The target is the peptidoglycan binding-like domain-containing protein of Streptomyces sp. NTH33.

Target sequence: MPADPDGPGTLREGGTGPDVAELQQRLLRVPDVYRDGSTGGHYDSTLKAAVARFQLWYGISGDETGVYGDDTRRALESRTTLDDG

Starting minibinder: PYTDEDLIKASRNAIEAFREGKVSPERFKEMVSEIVERAIKDGVDDREIRRVVEEAIEELRARQ

The two are predicted to dock like this:
């Protein structure tokens, strides 16, 4: 199964790759969401919990909890503009 | 390990405390975040976790 069931940018537990690493890097920039988290590009349960925390703190309800879908990505990228990263 | 019942009980207690004005929105977010993190790591059903998070968001919106 591909790690992207809803769209080309959706990331979820079990996924790997540079997109996951970028997600991790962005989450480290958000206060108190992904403290001491890895940037190794593996979507593990720790990252899933961090995504869920981000979704709760910023009121993002358009994606599954702990899944980095279109709504969560949009919110995270708007808060952590990396200028191409 | 944390179970579906543990998640439901803890989240209900947090929501009741928030509805009664016993905890601030920020404290409520912290309480729910800890509950959800534990549930995720202990393998609680994602559908139950989603219900908890969605209800928490609705409660926060209702008080803003």
């Amino acid at each position: 199964m591909p790690a992207d069931p809803d769209g080309p940018g959706t990331l979820r537990e079990g996924g790997t790759g540079p997109d996951v690493a970028e997600l991790q890097q962005r989450l480290l920039r958000v206060p108190d969401v992904y403290r001491d988290g890895s940037t190794g590009g593996h979507y593990d349960s720790t990252l899933k919990a961090a995504v869920a925390r981000f979704q709760l703190w910023y009121g993002i309800s358009g994606d599954e909890t702990g899944v980095y879908g279109d709504d969560t990505r949009r919110a995270l990228e708007s808060r952590t503009t990396l200028d191409d990263g | 390990p944390y179970t579906d019942e543990d998640l439901i009980k803890a989240s209900r207690n947090a929501i009741e405390a928030f509805r009664e004005g016993k905890v601030s929105p920020e404290r409520f977010k912290e309480m729910v975040s800890e509950i959800v993190e534990r549930a995720i790591k202990d393998g609680v059903d994602d559908r139950e976790i989603r219900r908890v998070v969605e209800e928490a968001i609705e409660e926060l919106r209702a008080r803003q």

All structures and binding effects described here were predicted by computation, and none was measured.

For the R50I variant, the predicted strength of binding shrank sharply. Arg50, in the binder's third helix, had rested against the target's Glu64, whereas isoleucine lay against the target's Lys48 and Thr65. The binder shifted, losing the salt bridge from its Glu30 to the target's Arg53 and bringing its Asp46 near the target's like-charged Glu13. This polar patch probably suited a purely hydrophobic side chain poorly.

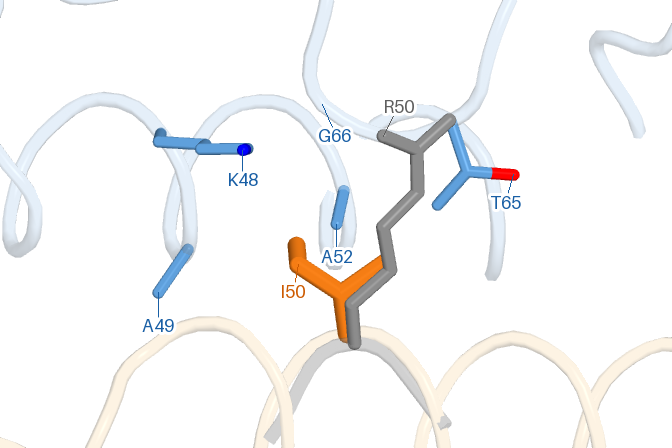
R50I near target Lys48 and Thr65, with the old binder overlaid on the new pose, the old side chain gray, the new one orange and target residues blue. The close-ups each come from a single predicted structure, whose polar contacts are dashed; some don't hold up in repeat predictions, and the text doesn't count them.

With I57E, binding was expected to be much poorer. Ile57, in the third helix, had packed against the target's Leu56 and Gly59, and the variant could not be placed with confidence. A charge on this nonpolar contact was probably costly to shield from water.

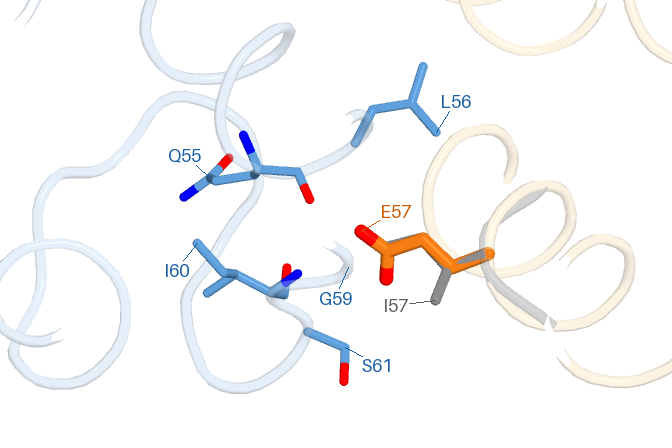
I57E, overlaid on the earlier pose, near target Leu56 and Gly59.

S33G/L60I was flagged for a predicted affinity gain and became the best design so far. Ser33, in the binder's second helix, had touched the target's Arg53 and hydrogen-bonded to its Trp57. Glycine instead bonded to that arginine through its backbone, while the binder's Glu30 lost its salt bridge. Position 60, in the third helix, only grazed the target's Leu56 before and after. Removing a side chain may have let the helix settle closer, but neither mutation was tried alone.

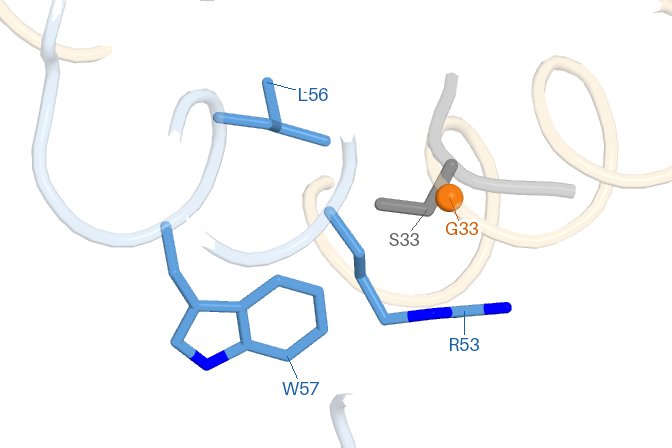
S33G beside target Arg53, Leu56 and Trp57.

G33R/D46E came out far behind the best design so far in the predictions, with no reliable placement on the target. Arginine put bulk and positive charge where glycine had met the target's Arg53. Glutamate lengthened the third-helix side chain that had formed a salt bridge with the target's Lys48. Either could have upset the fit.

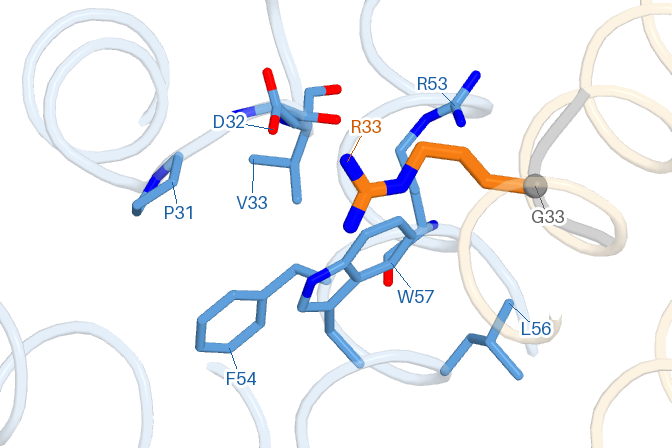
G33R, overlaid on the earlier pose, near target Arg53, Leu56 and Trp57.

Given E37R/I60L, predicted binding dropped steeply. The binder's Glu37, in the second helix, had packed on the target's Ala49 and paired with its Arg53, and the variant's position was uncertain. Charge reversal was the likelier cause, since leucine at binder position 60 had been compatible with the starting complex, though its share remained unknown.

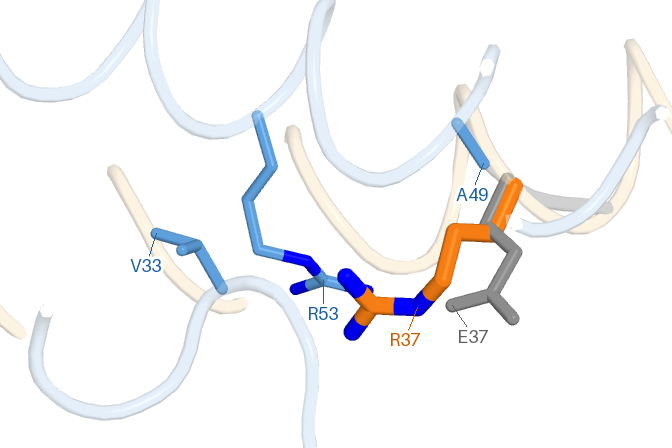
E37R, overlaid on the earlier pose, near target Ala49 and Arg53.

When E37Q/V53F was introduced, the modelled complex was weaker. Glutamine kept the contact with the target's Ala49 but reduced the salt bridge with its Arg53 to a hydrogen bond. In the third helix, Val53 had touched the target's Thr65, and phenylalanine also reached its Ala52, Gln55 and Leu56. The wider contact may have meant crowding, or may have failed to repay the lost charge.

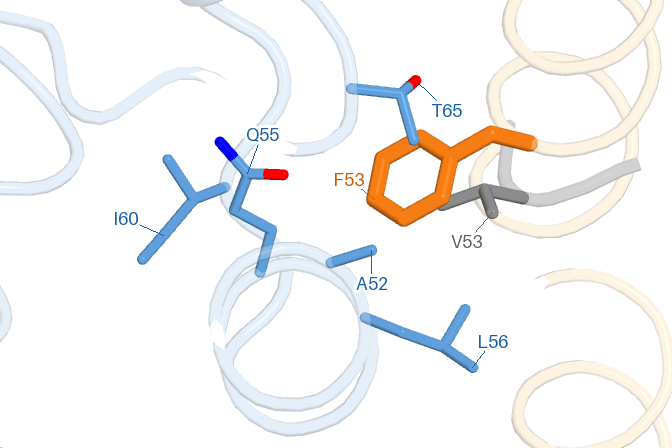
V53F among target Ala52, Gln55, Leu56 and Thr65.

For the R50H variant, the predicted strength of binding grew, and the mutation was kept. The binder's Arg50 had by then been resting only on the target's Thr65. Histidine packed against the target's Glu64 and Thr65 and hydrogen-bonded to both the backbone and side chain of that threonine. The binder's Glu54 also gained contact with the target's Ser61. A compact polar ring seemed to suit this loop, offering hydrogen bonds that isoleucine could not make and arginine had not made.

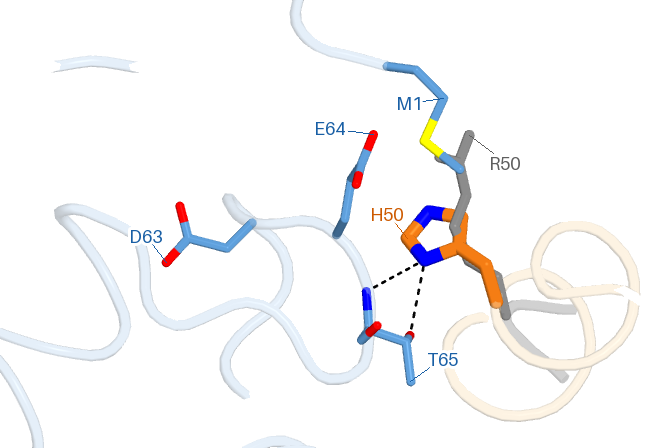
R50H beside target Asp63, Glu64 and Thr65.

With P1S, binding was expected to be better, and this mutation too was carried forward. Neither residue, in the loop at the binder's N-terminus, made lasting contact with the target. Elsewhere, the binder's Arg61 gained a hydrogen bond to the target's Ser61, while the binder's Asp46 approached the target's like-charged Glu64. These distant changes did not clearly explain the gain.

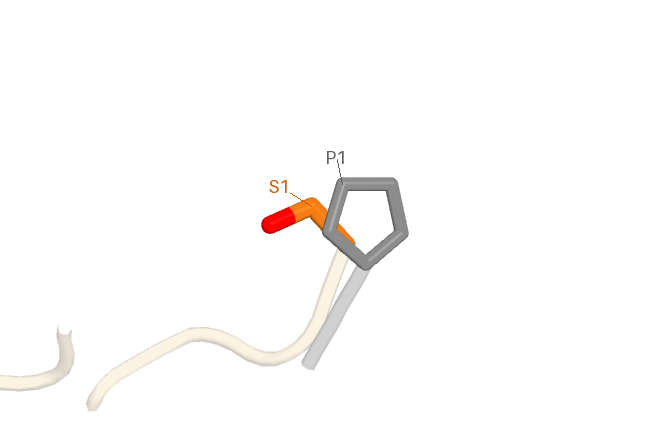
P1S, with no target residue near enough to show.

E48A was flagged as a predicted no-op for affinity and was not kept. Neither glutamate nor alanine at this third-helix position engaged the target. The hydrogen bond from the binder's Arg61 to the target's Ser61 disappeared, suggesting that it mattered little.

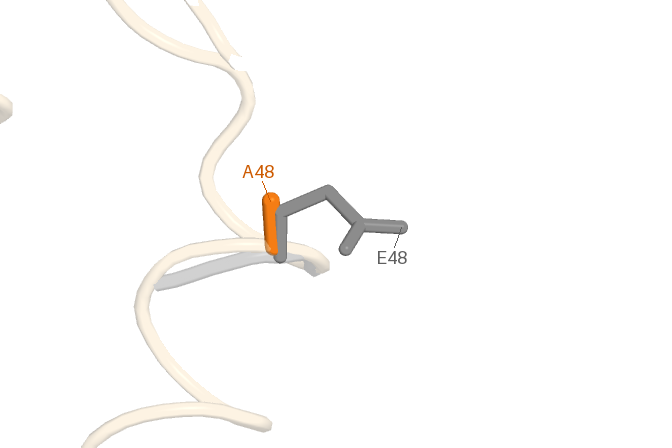
E48A, with no target residue in range.

V32M came out level with the best design so far in the predictions and was set aside. Both valine and methionine packed from the second helix against the target's Leu56, so either hydrophobic side chain apparently sufficed.

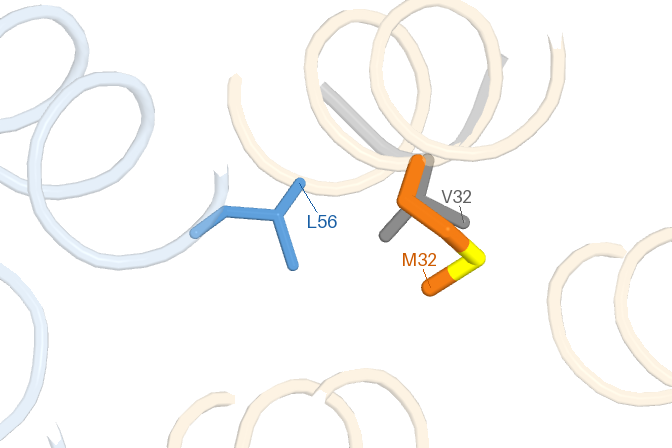
V32M beside target Leu56.

Given K29F/I40L, predicted binding dropped heavily, and no dependable complex emerged. In the binder's second helix, Lys29 had lain against the target's Trp57 and hydrogen-bonded to its backbone, while Ile40 had packed on the target's Ser45, Lys48 and Ala49. A phenylalanine side chain could not donate that bond, and leucine branches differently from isoleucine. The two effects could not be separated.

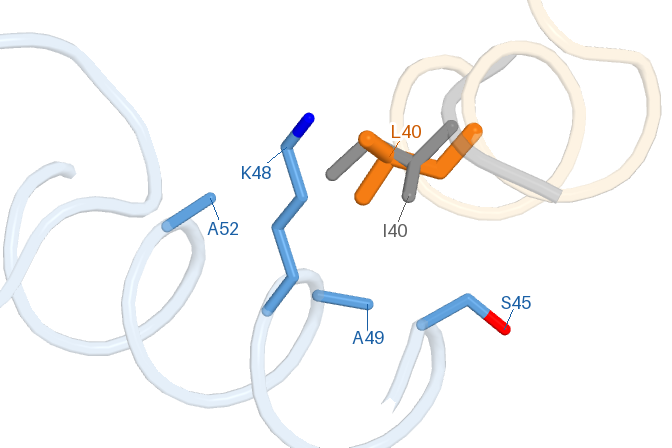
I40L, overlaid on the earlier pose, near target Ser45, Lys48 and Ala49.

When G33E/V53L was introduced, the modelled complex was much weaker. The binder's Gly33 had skimmed the target's Arg53 and Leu56, and its Val53 had packed on the target's Thr65. The variant adopted a different pose in which neither new residue held a contact. Both mutations added bulk, perhaps more than the original arrangement could accommodate.

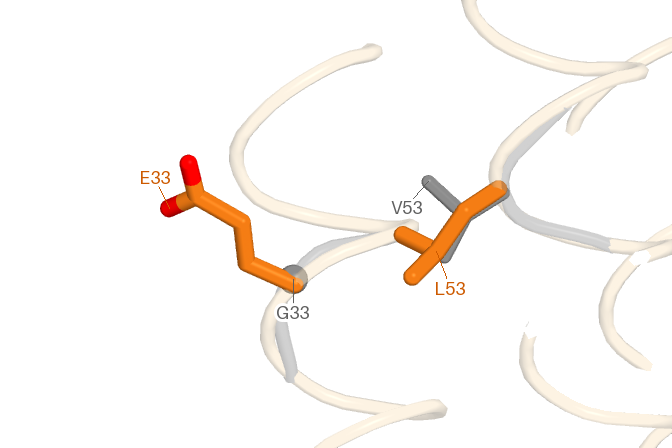
G33E/V53L, with the old binder overlaid on the new pose and no target residue in range.

For the E26Y/V53A variant, the predicted strength of binding persisted, and neither mutation was retained. Tyrosine, in the second helix, packed on the target's Trp57, which glutamate had only brushed. Alanine preserved valine's contact with the target's Thr65. A small side chain thus appeared acceptable at binder position 53, unless the tyrosine masked a loss.

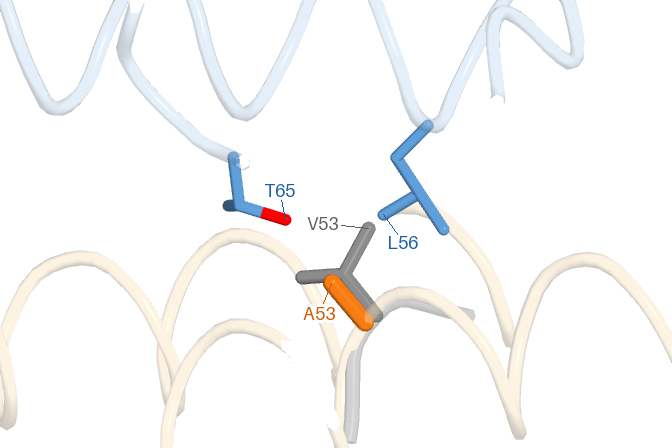
V53A near target Leu56 and Thr65.

With E26W, binding was expected to be comparable, leaving the best design so far unchanged. Tryptophan also turned a glancing contact with the target's Trp57 into packing, but aromatic contact there seemed to add little.

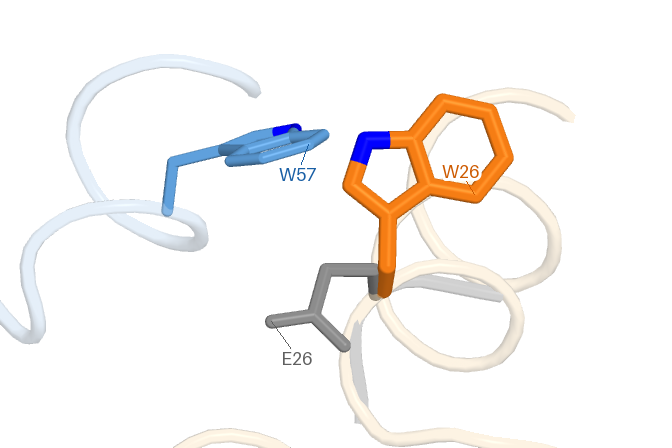
E26W beside target Trp57.

R61K was flagged as neutral for predicted affinity and was not adopted. Arg61, late in the binder's third helix, had hydrogen-bonded to the target's Gly59 backbone and Ser61, both of which lysine merely grazed. A new salt bridge from binder Glu34 to target Arg53 and a hydrogen bond from binder Glu54 to target Ser61 may have compensated.

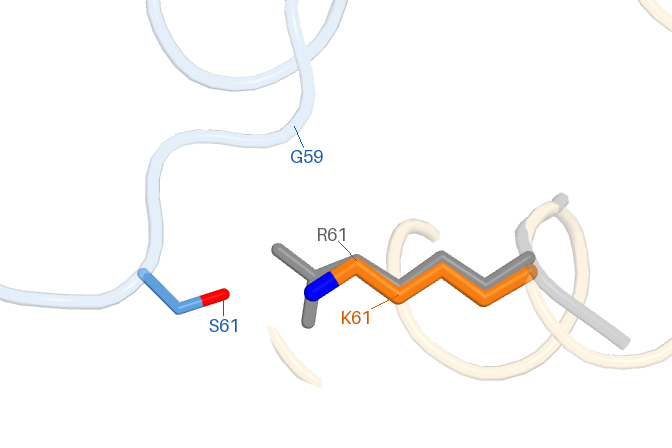
R61K near target Gly59 and Ser61.

K29R/E37V came out far behind the best design so far in the predictions. Arginine reproduced lysine's packing and backbone hydrogen bond with the target's Trp57. Valine touched the target's Ala49 and Arg53 but could not form glutamate's salt bridge, and the binder's Ile40 lost contact with the target's Ser45. Every variant that removed the charge at binder position 37 fared worse, which pointed to that bridge, although each carried a second mutation.

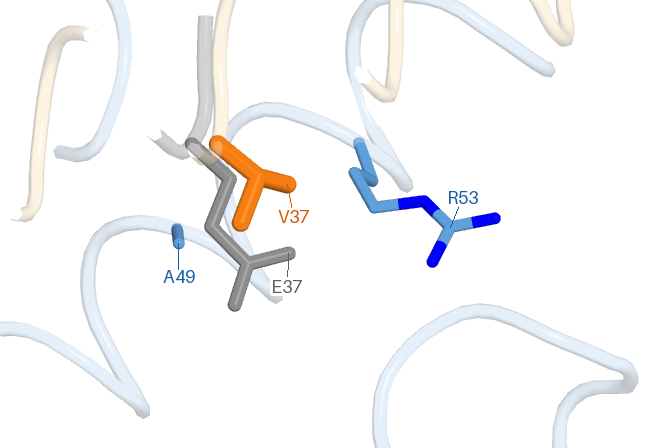
E37V beside target Ala49 and Arg53.

Given K41Y, predicted binding stayed level, and lysine was retained. At this second-helix position, both residues packed against and hydrogen-bonded to the target's Thr46. Tyrosine also reached the target's Ser45, without evident benefit.

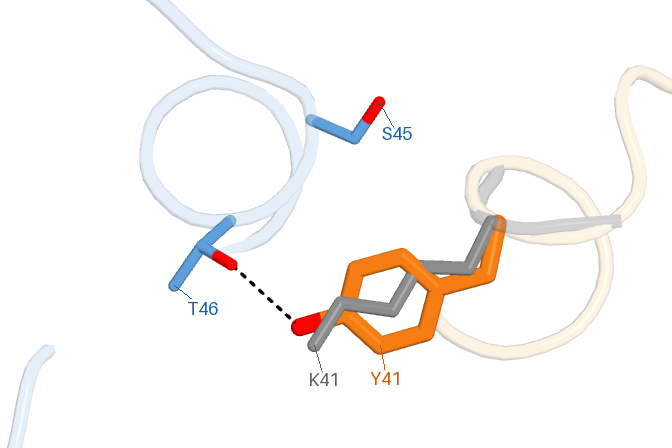
K41Y beside target Ser45 and Thr46.

When E26Q was introduced, the modelled complex was no different in strength, so the mutation was left out. Glutamine gave up the faint contact with the target's Trp57, while the binder's Glu34 and Glu54 formed the same bonds seen with R61K. Binder position 26 again appeared permissive.

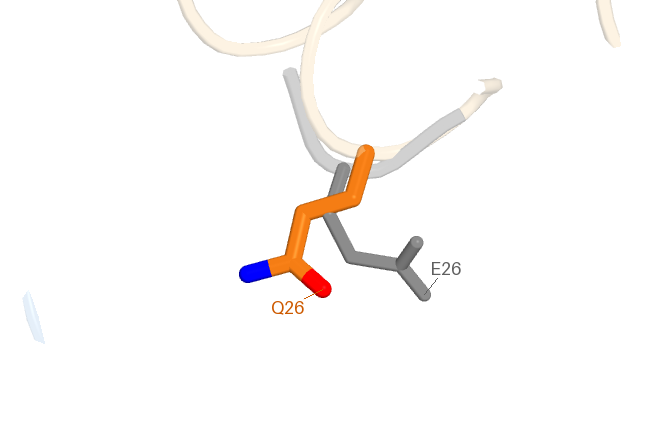
E26Q, with no target residue near enough to show.

For the I60F variant, the predicted strength of binding shrank greatly. The binder's Ile60 had only brushed the target's Leu56, phenylalanine made no lasting contact, and the bond from binder Arg61 to target Ser61 was lost. Those changes did not explain so large a drop, since E48A had shed the same bond harmlessly. The ring may have disturbed the binder's own helix packing.

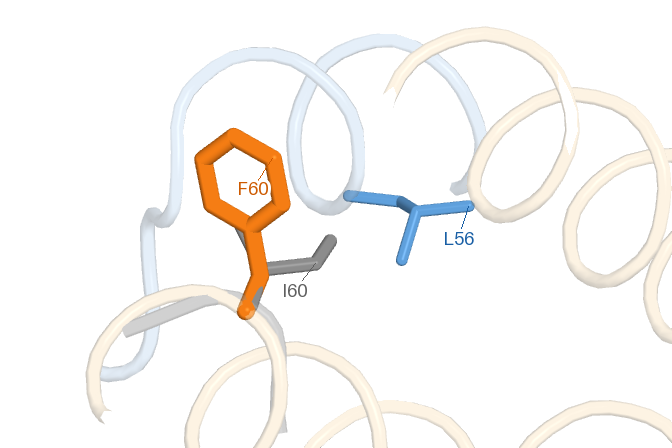
I60F near target Leu56.

The best design overall carried P1S/S33G/R50H/L60I. It was predicted to bind far better than the starting design, with a confidently modelled interface.

Final sequence: SYTDEDLIKASRNAIEAFREGKVSPERFKEMVGEIVERAIKDGVDDREIHRVVEEAIEEIRARQ

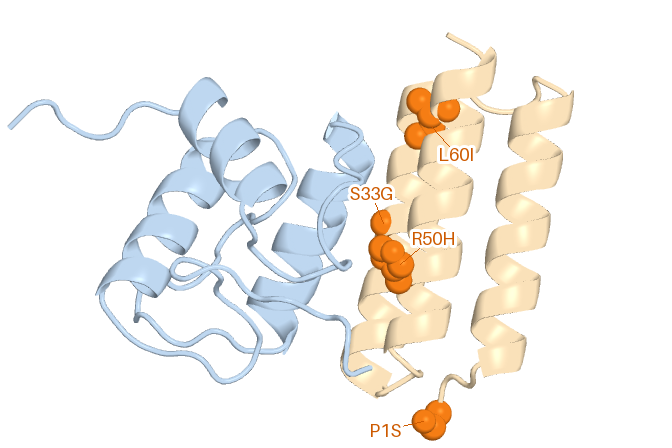
The final complex, with the target pale blue, the binder pale orange and side chains that differ from the start as orange spheres.

The predictions favored a binder that covered the target's helical face from Ser45 to Trp57 and the following loop through Thr65. The clearest preferences were the binder's His50, hydrogen-bonding to the target's Thr65, and its hydrophobic Ile57, lying against the target's Leu56 and Gly59. Paired mutations suggested keeping an acid at binder position 37 for the target's Arg53, glycine at 33 and a small side chain at 53. They also gave reason to retain the binder's Lys29 by the target's Trp57, and its Ile40 and Asp46 by the target's Lys48. Binder position 32 accepted valine or methionine, positions 26, 41, 48 and 61 tolerated the substitutions tried, and serine was favored at position 1 for unclear reasons.

The predictions argued against isoleucine at binder position 50, an acid at 57, phenylalanine at 60 and, less certainly, added bulk at 33 or 53 and loss of the charge at 37. Extra aromatic contact with the target's Trp57 or Ser45 brought no predicted gain.